Designing a minibinder against an HTH marR-type protein

The target is an HTH marR-type domain-containing protein from Actinomycetes.

Target sequence: MSGAVDLNTHPGHLARRFQQAHSLLWGAMVSEETTSPQFAVVNALMEKPEIDQRTLSEHVHLDRSTIADLVARLARRGLLERVRDPNDGRRNVLRLTDEGARVHRKLVTRTARMNRVFLAPLDEMERETLLRLIARVTDAAEDLRA

Starting binder: SNLDDDDRRYNARVAKFFRRTLKHGNVPAAREVVEVMAEDEEMMQVVMGNLSGDDLATFKKYLAQL

The predicted pose of the binder on its target:
Amino acid sequence: MSGAVDLNTHPGHLARRFQQAHSLLWGAMVSEETTSPQFAVVNALMEKPEIDQRTLSEHVHLDRSTIADLVARLARRGLLERVRDPNDGRRNVLRLTDEGARVHRKLVTRTARMNRVFLAPLDEMERETLLRLIARVTDAAEDLRA
Amino acid sequence: SNLDDDDRRYNARVAKFFRRTLKHGNVPAAREVVEVMAEDEEMMQVVMGNLSGDDLATFKKYLAQL
Repeated sequence: MSGAVDLNTHPGHLARRFQQAHSLLWGAMVSEETTSPQFAVVNALMEKPEIDQRTLSEHVHLDRSTIADLVARLARRGLLERVRDPNDGRRNVLRLTDEGARVHRKLVTRTARMNRVFLAPLDEMERETLLRLIARVTDAAEDLRA
Repeated sequence: SNLDDDDRRYNARVAKFFRRTLKHGNVPAAREVVEVMAEDEEMMQVVMGNLSGDDLATFKKYLAQL
């Protein structure tokens, strides 16, 4: 097969297929109302409450315009709010509302279920290895942005 | 029942997904759906209520194997 690439072993093609498969299962087994990136924002604010938008963007690995849009949509749904930083009155931080925390609790359980179904063809060792290798490659590539 | 409308829609989607795994012969996914739903009896009963015929029978078969 001259001149053609075997897409079934091409990392970029597999990454796109992996993301598409994840999105399919997310809609089926997690939520049709809260997207995976929106959940990442909600989960980040549960883990690190009262961080500003720049810090959030860095934590979840999404660009500023994407984070601004996600934050605005989540705020419109009443899941997060801006509050004045108690340690610096000139600074605003983001915080989950009570409804945001309720949604987080529900989606954590659903996400755990979805992850098990998504990775069901793999045993525990294979799952650990897959996730570790994806993270290693991704982290190295993201370091090149600076 | 402590399930709200969102939970009921969710469980209907899970039942639909389970049927799809059976249609395509994806046994690992089908078994894992049964396993994760068995951890919450109330939600599992709603999922089973959205199944019928051979699909429900297969769900019960996998459940009995846990």

Every structure and outcome here comes from computational prediction, not from an assay.

1. Does A to W at position 29 make the binder stick better? Yes, predicted binding improves. Alanine, on the binder's second helix, only grazes target V117 and A120. Tryptophan lies against target L25, V117, F118 and P121 and hydrogen-bonds to the backbone of V117 and F118, so the gain probably comes from covering this nonpolar patch. This candidate becomes the baseline.

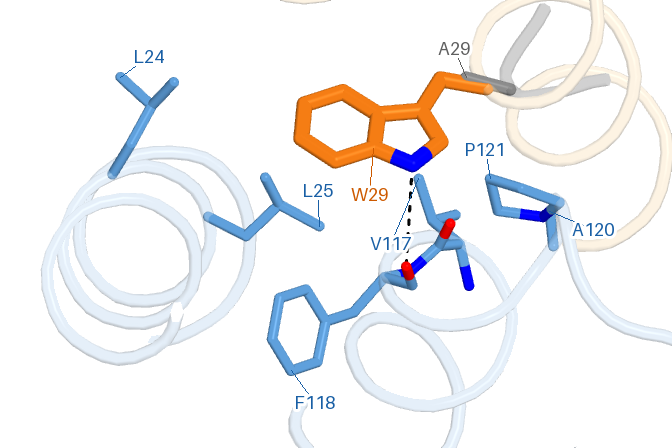
A to W at position 29 beside target L25, V117, F118 and P121, with the old side chain gray, the new one orange and the target blue. In every panel, a dashed line is a polar contact in that particular model; some don't hold up in repeat predictions, and the text doesn't count them.

2. Is binding better after P to A at position 28, or not? Not better; the prediction is about the same. Alanine keeps proline's contacts with target A120 and P121, which suggests that the ring is dispensable. The baseline keeps proline.

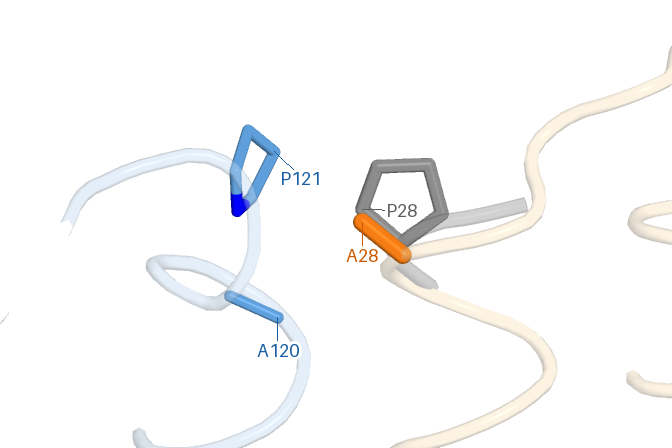
P to A at position 28, beside target A120 and P121.

3. Are D to N at position 4 and Y to R at position 10 bad news for binding? Yes, very bad news in the prediction. In the binder's opening loop, N4 loses the salt bridge to target K106. On the first helix, R10 keeps tyrosine's contacts with target M29 and R110 but brings a positive charge next to that arginine. Either change could be responsible, and neither is kept.

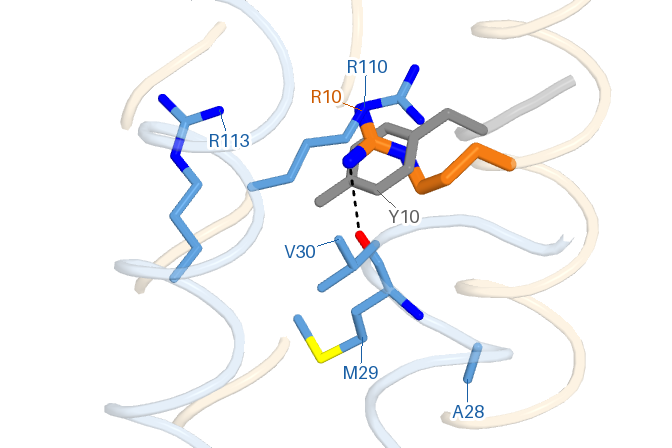
Y to R at position 10, near target M29, R110 and R113.

4. What is the net effect of F to I at position 17 with E to D at position 39? A large loss in predicted binding. Binder F17 touches target L25, A28 and M29, whereas isoleucine reaches only A28. The shorter acid at 39 gives up its salt bridge to target R116. Both mutations plausibly cost reach, and the baseline stands.

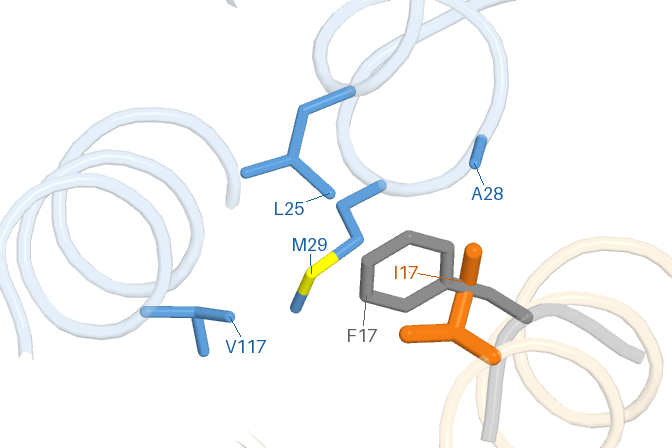
F to I at position 17, near target L25, A28 and M29.

5. Does E to D at both positions 32 and 39 tend to improve or spoil binding? It is predicted to spoil it badly. Both binder glutamates form salt bridges with target R116, and neither aspartate does. Position 32 also loses target V117. Since the charges are unchanged, side-chain length is the likely issue. The glutamates stay.

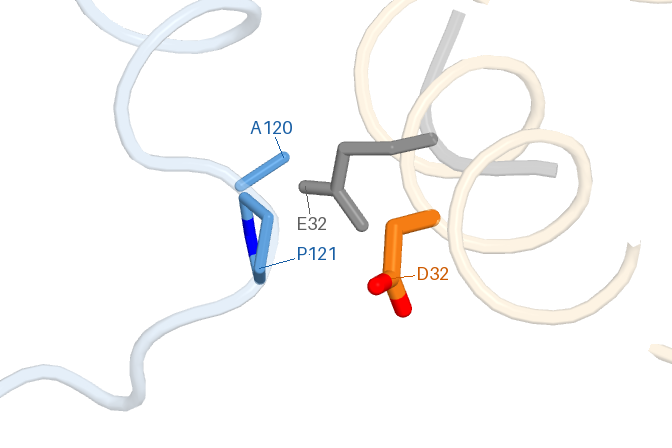
E to D at position 32, near target A120 and P121, with the old binder laid onto the new pose.

6. Does R to E at position 20 make the binder stick better? No, predicted binding stays roughly where it is. Arginine rests against target L24, while glutamate finds no lasting partner. That contact seems to contribute little, and the baseline is unchanged.

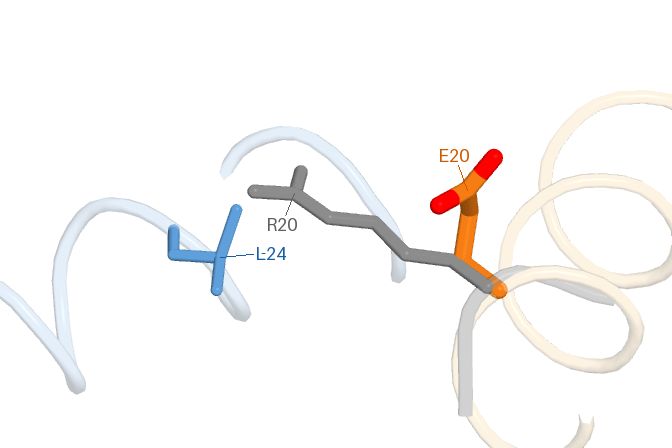
R to E at position 20, beside target L24.

7. Is binding better after D to M at position 7, or not? No, it is predicted to be worse. Aspartate pairs with target K106 and R110, while uncharged methionine only brushes R110. Binder D4 loses its bridge to target K106 too. This basic patch appears to favor an acid, and binder D7 stays.

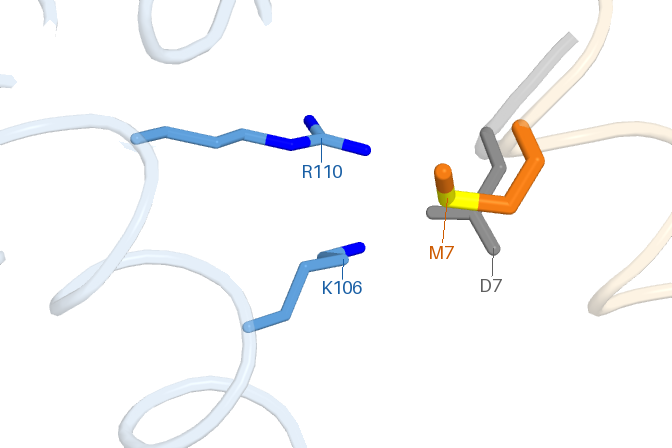
D to M at position 7, beside target K106 and R110.

8. Is V to D at position 36 bad news for binding? Yes, predicted binding falls sharply. Valine sits against target R113 and R116. Aspartate gains a salt bridge to R116, but binder E39 loses its own, and binder V33 parts from target V117. The new charge may disrupt more than it adds, and valine is retained.

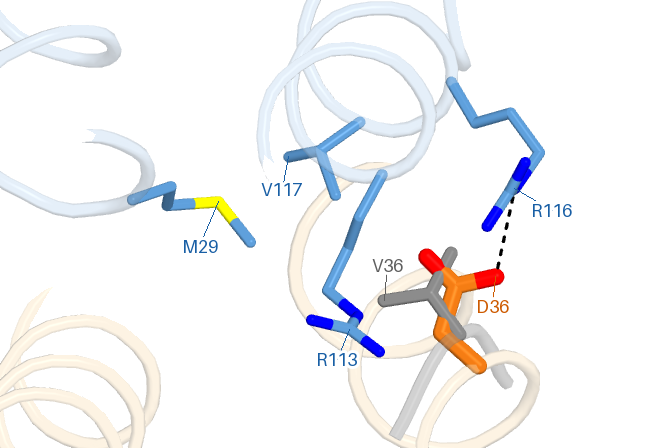
V to D at position 36, among target M29, R113, R116 and V117.

9. What is the net effect of P to L at position 28 with V to Y at position 36? A large predicted loss. Leucine keeps target P121 but loses A120, and tyrosine trades target R116 for M29 and V117. Binder W29 also comes away from target F118 and P121. The added bulk may unseat the helix, and the candidate is dropped.

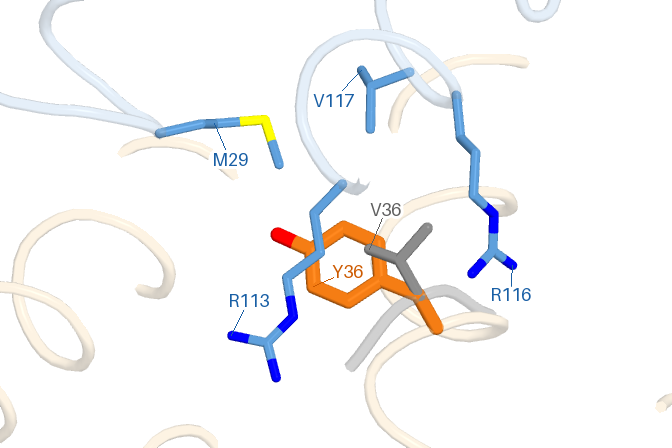
V to Y at position 36, among target M29, R113, R116 and V117.

10. Do E to A at position 35 and M to D at position 43 tend to improve or spoil binding? They are predicted to improve it. Alanine gives up a salt bridge to target R116. On the third helix, D43 forms one with target R113, which methionine hardly reaches. Binder D40 loses its bridge to that arginine, while binder Y10 gains a hydrogen bond to it and M37 settles against it. This rearrangement may explain the gain, though neither mutation is tested alone. Both enter the baseline.

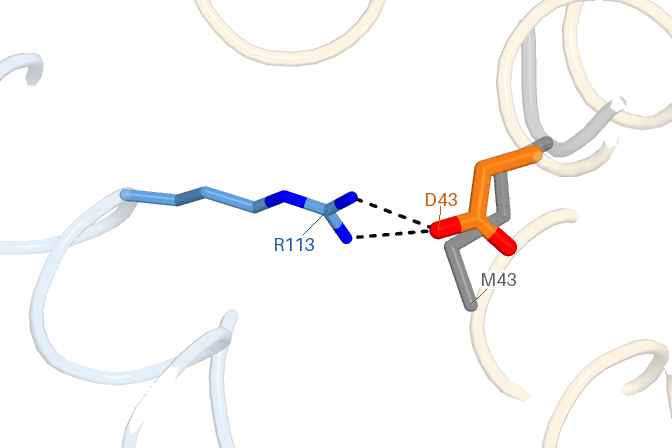
M to D at position 43, beside target R113.

11. Does M to R at position 37 make the binder stick better? No, it makes predicted binding far worse. Methionine lies against target R113, whereas arginine puts a like charge beside it, and binder Y10 loses its hydrogen bond there. Repulsion is a likely cause. Methionine stays.

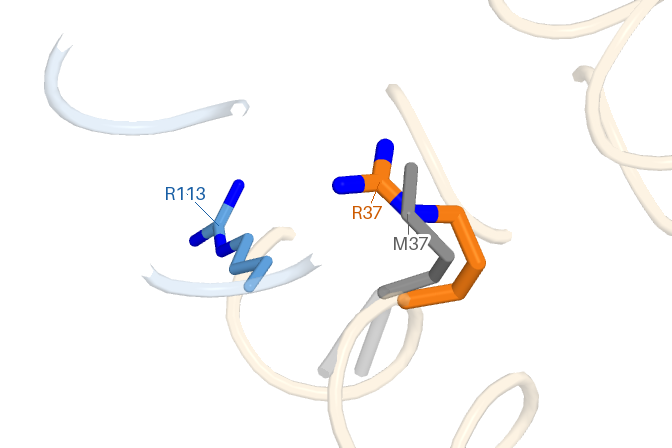
M to R at position 37, beside target R113.

12. Is binding better after D to Q at position 6 and E to A at position 32, or not? No, the prediction is far worse. Glutamine loses the salt bridges to target K106 and R110. Alanine loses the bridge to target R116, along with contact with V117 and A120. Two separate parts of the interface suffer, so the blame cannot be divided. The baseline holds.

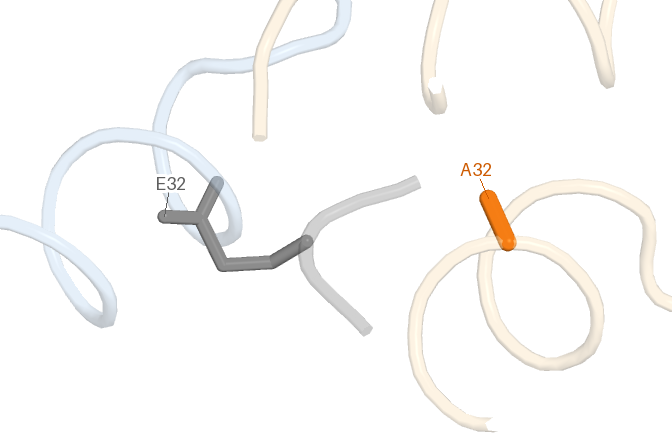
E to A at position 32, with the old binder laid onto the new pose and no target residue close enough to draw.

13. Are F to I at position 17 and E to H at position 39 bad news for binding? Yes, modelled binding is much weaker. Isoleucine again loses target L25 and M29, and histidine does not replace the salt bridge to target R116. As in candidate 4, either position could account for the drop, and neither mutation is kept.

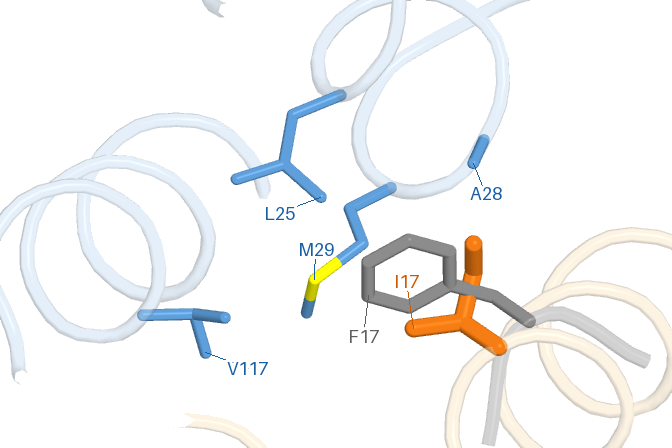
F to I at position 17, near target L25, A28, M29 and V117.

14. What is the net effect of D to S at position 7 with R to Q at position 13? A net loss in predicted binding. Serine forfeits the bridges to target K106 and R110, echoing candidate 7. Glutamine loses arginine's hydrogen bond to the backbone of target G27 and its close contact with target E32. Both losses may matter, and the baseline stands.

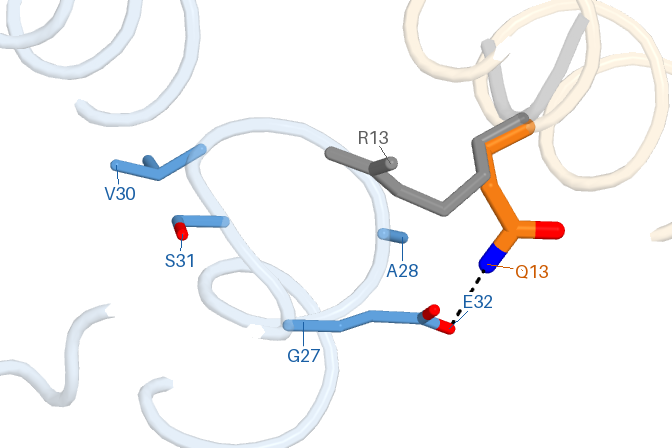
R to Q at position 13, near target G27, A28 and E32.

15. Do D to H at position 4 and M to A at position 37 tend to improve or spoil binding? They spoil it severely in the prediction. Histidine loses the salt bridge to target K106, and alanine appears too short to reach target R113, which also loses its hydrogen bond with binder Y10. Neither mutation is carried forward.

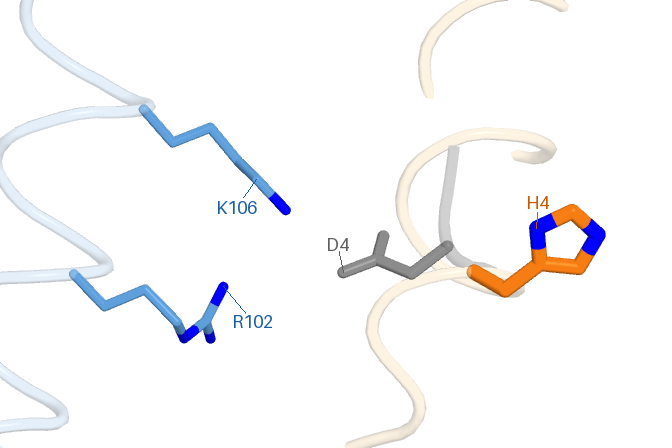
D to H at position 4, near target R102 and K106.

16. Does F to Y at position 17 make the binder stick better? No, predicted binding is far worse. Tyrosine keeps target L25 and A28 but loses M29. Its hydroxyl may fit poorly on this nonpolar surface, although the modest contact change does not fully explain so large a drop. Phenylalanine stays.

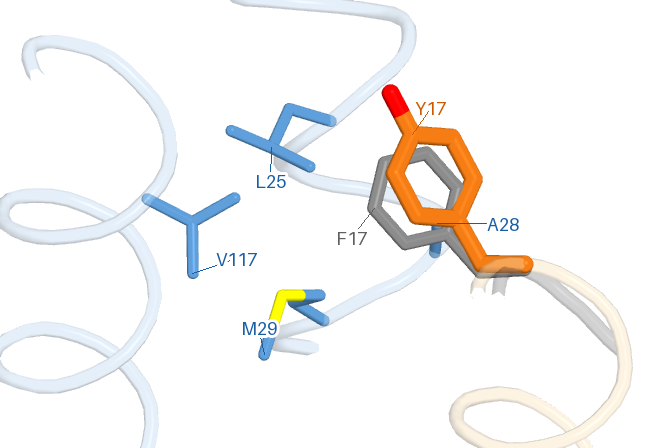
F to Y at position 17, near target L25, A28 and M29.

17. Is binding better after W to V at position 29 and M to W at position 37, or not? No, it is computed to be far worse. Valine retains only target P121, losing L25, V117 and F118. Tryptophan at 37 keeps target R113 and adds M29. Candidate 1 makes the missing ring at 29 a likely cause, but bulk at 37 may contribute. The candidate is set aside.

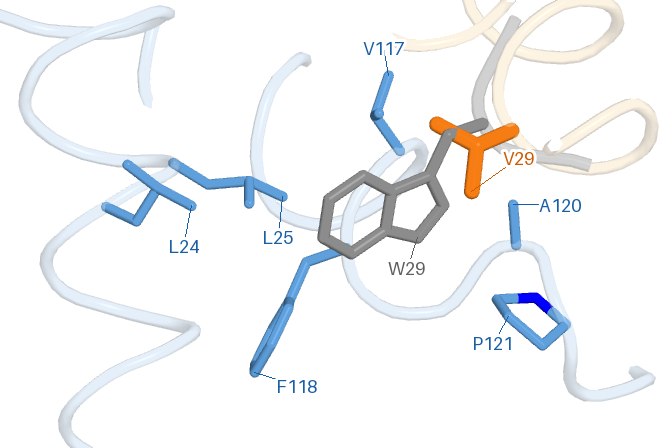
W to V at position 29, near target L25, V117, F118 and P121.

18. Are P to M at position 28 and E to D at position 32 bad news for binding? Yes, predicted binding weakens. Methionine preserves the contacts with target A120 and P121, but aspartate again misses target R116, and binder W29 slips from target F118 and P121. The shorter acid is a plausible, though not isolated, cause. The baseline is unchanged.

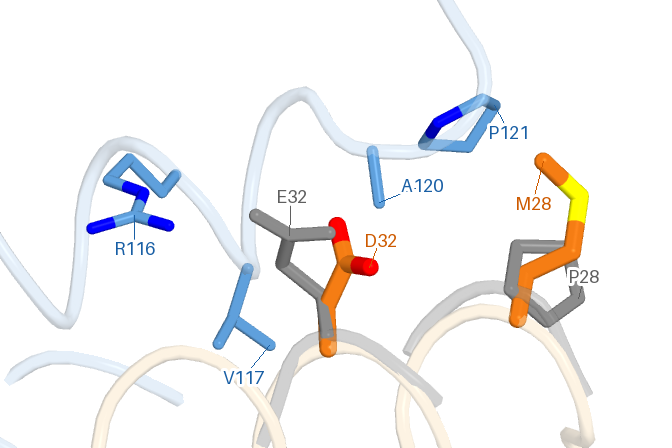
P to M at position 28 and E to D at position 32, near target R116, V117, A120 and P121.

19. What is the net effect of D to K at position 6 with W to Y at position 29? A net loss in predicted binding. Lysine gives up the bridges to target K106 and R110 and sits near positively charged R102. Tyrosine covers the same target residues as tryptophan, with its backbone hydrogen bond going to F118 instead of V117. The charge reversal seems the likelier cause, and neither mutation is kept.

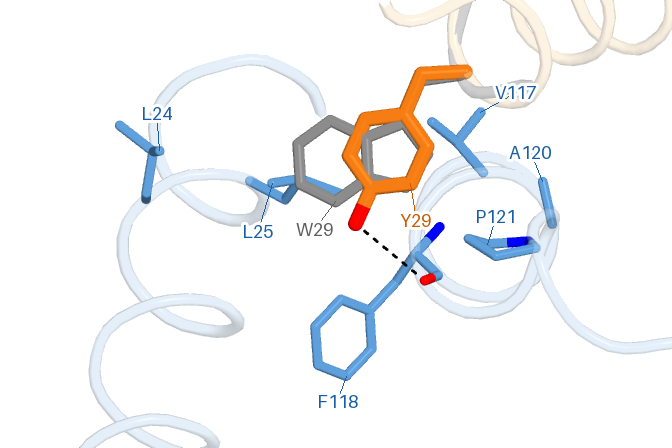
W to Y at position 29, near target L25, V117, F118 and P121.

The best design overall is candidate 10, which carries A to W at position 29, E to A at position 35 and M to D at position 43. It is predicted to bind far better than the starting binder, and its interface is modelled with confidence.

Final binder: SNLDDDDRRYNARVAKFFRRTLKHGNVPWAREVVAVMAEDEEDMQVVMGNLSGDDLATFKKYLAQL

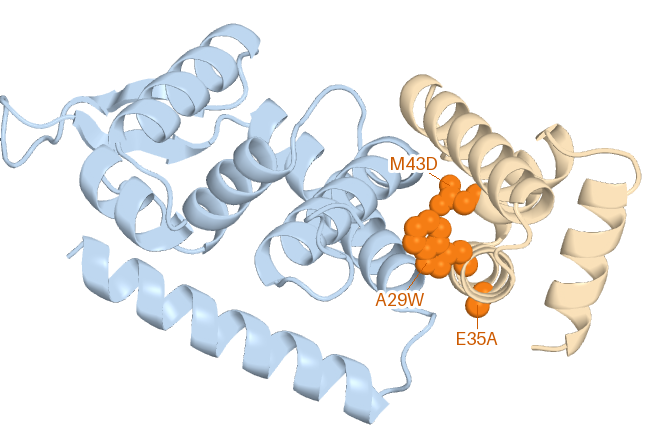
The final complex, with the target pale blue, the binder pale orange and the side chains that differ from the start as orange spheres.

Against this target, the predictions favor nonpolar contacts flanked by well-placed acids. Binder position 29 suits a large aromatic ring over target L25, V117, F118 and P121, and position 17 suits phenylalanine against target L25, A28 and M29. Binder Y10, V36 and M37 give target R113 uncharged neighbors. Aspartates at binder positions 4, 6 and 7 meet the patch formed by target K106 and R110, glutamates at 32 and 39 reach target R116, and aspartate at 43 pairs with target R113. Several of these preferences rest on paired mutations and are correspondingly less certain.

The predictions tolerate glutamate at binder position 20 and alanine at 28. They disfavor positive charges beside the target's arginines, removing the acids at 4, 6 and 7, shortening the glutamates at 32 and 39, and adding a hydroxyl at 17. They also disfavor aspartate at 36, even though it makes a new salt bridge.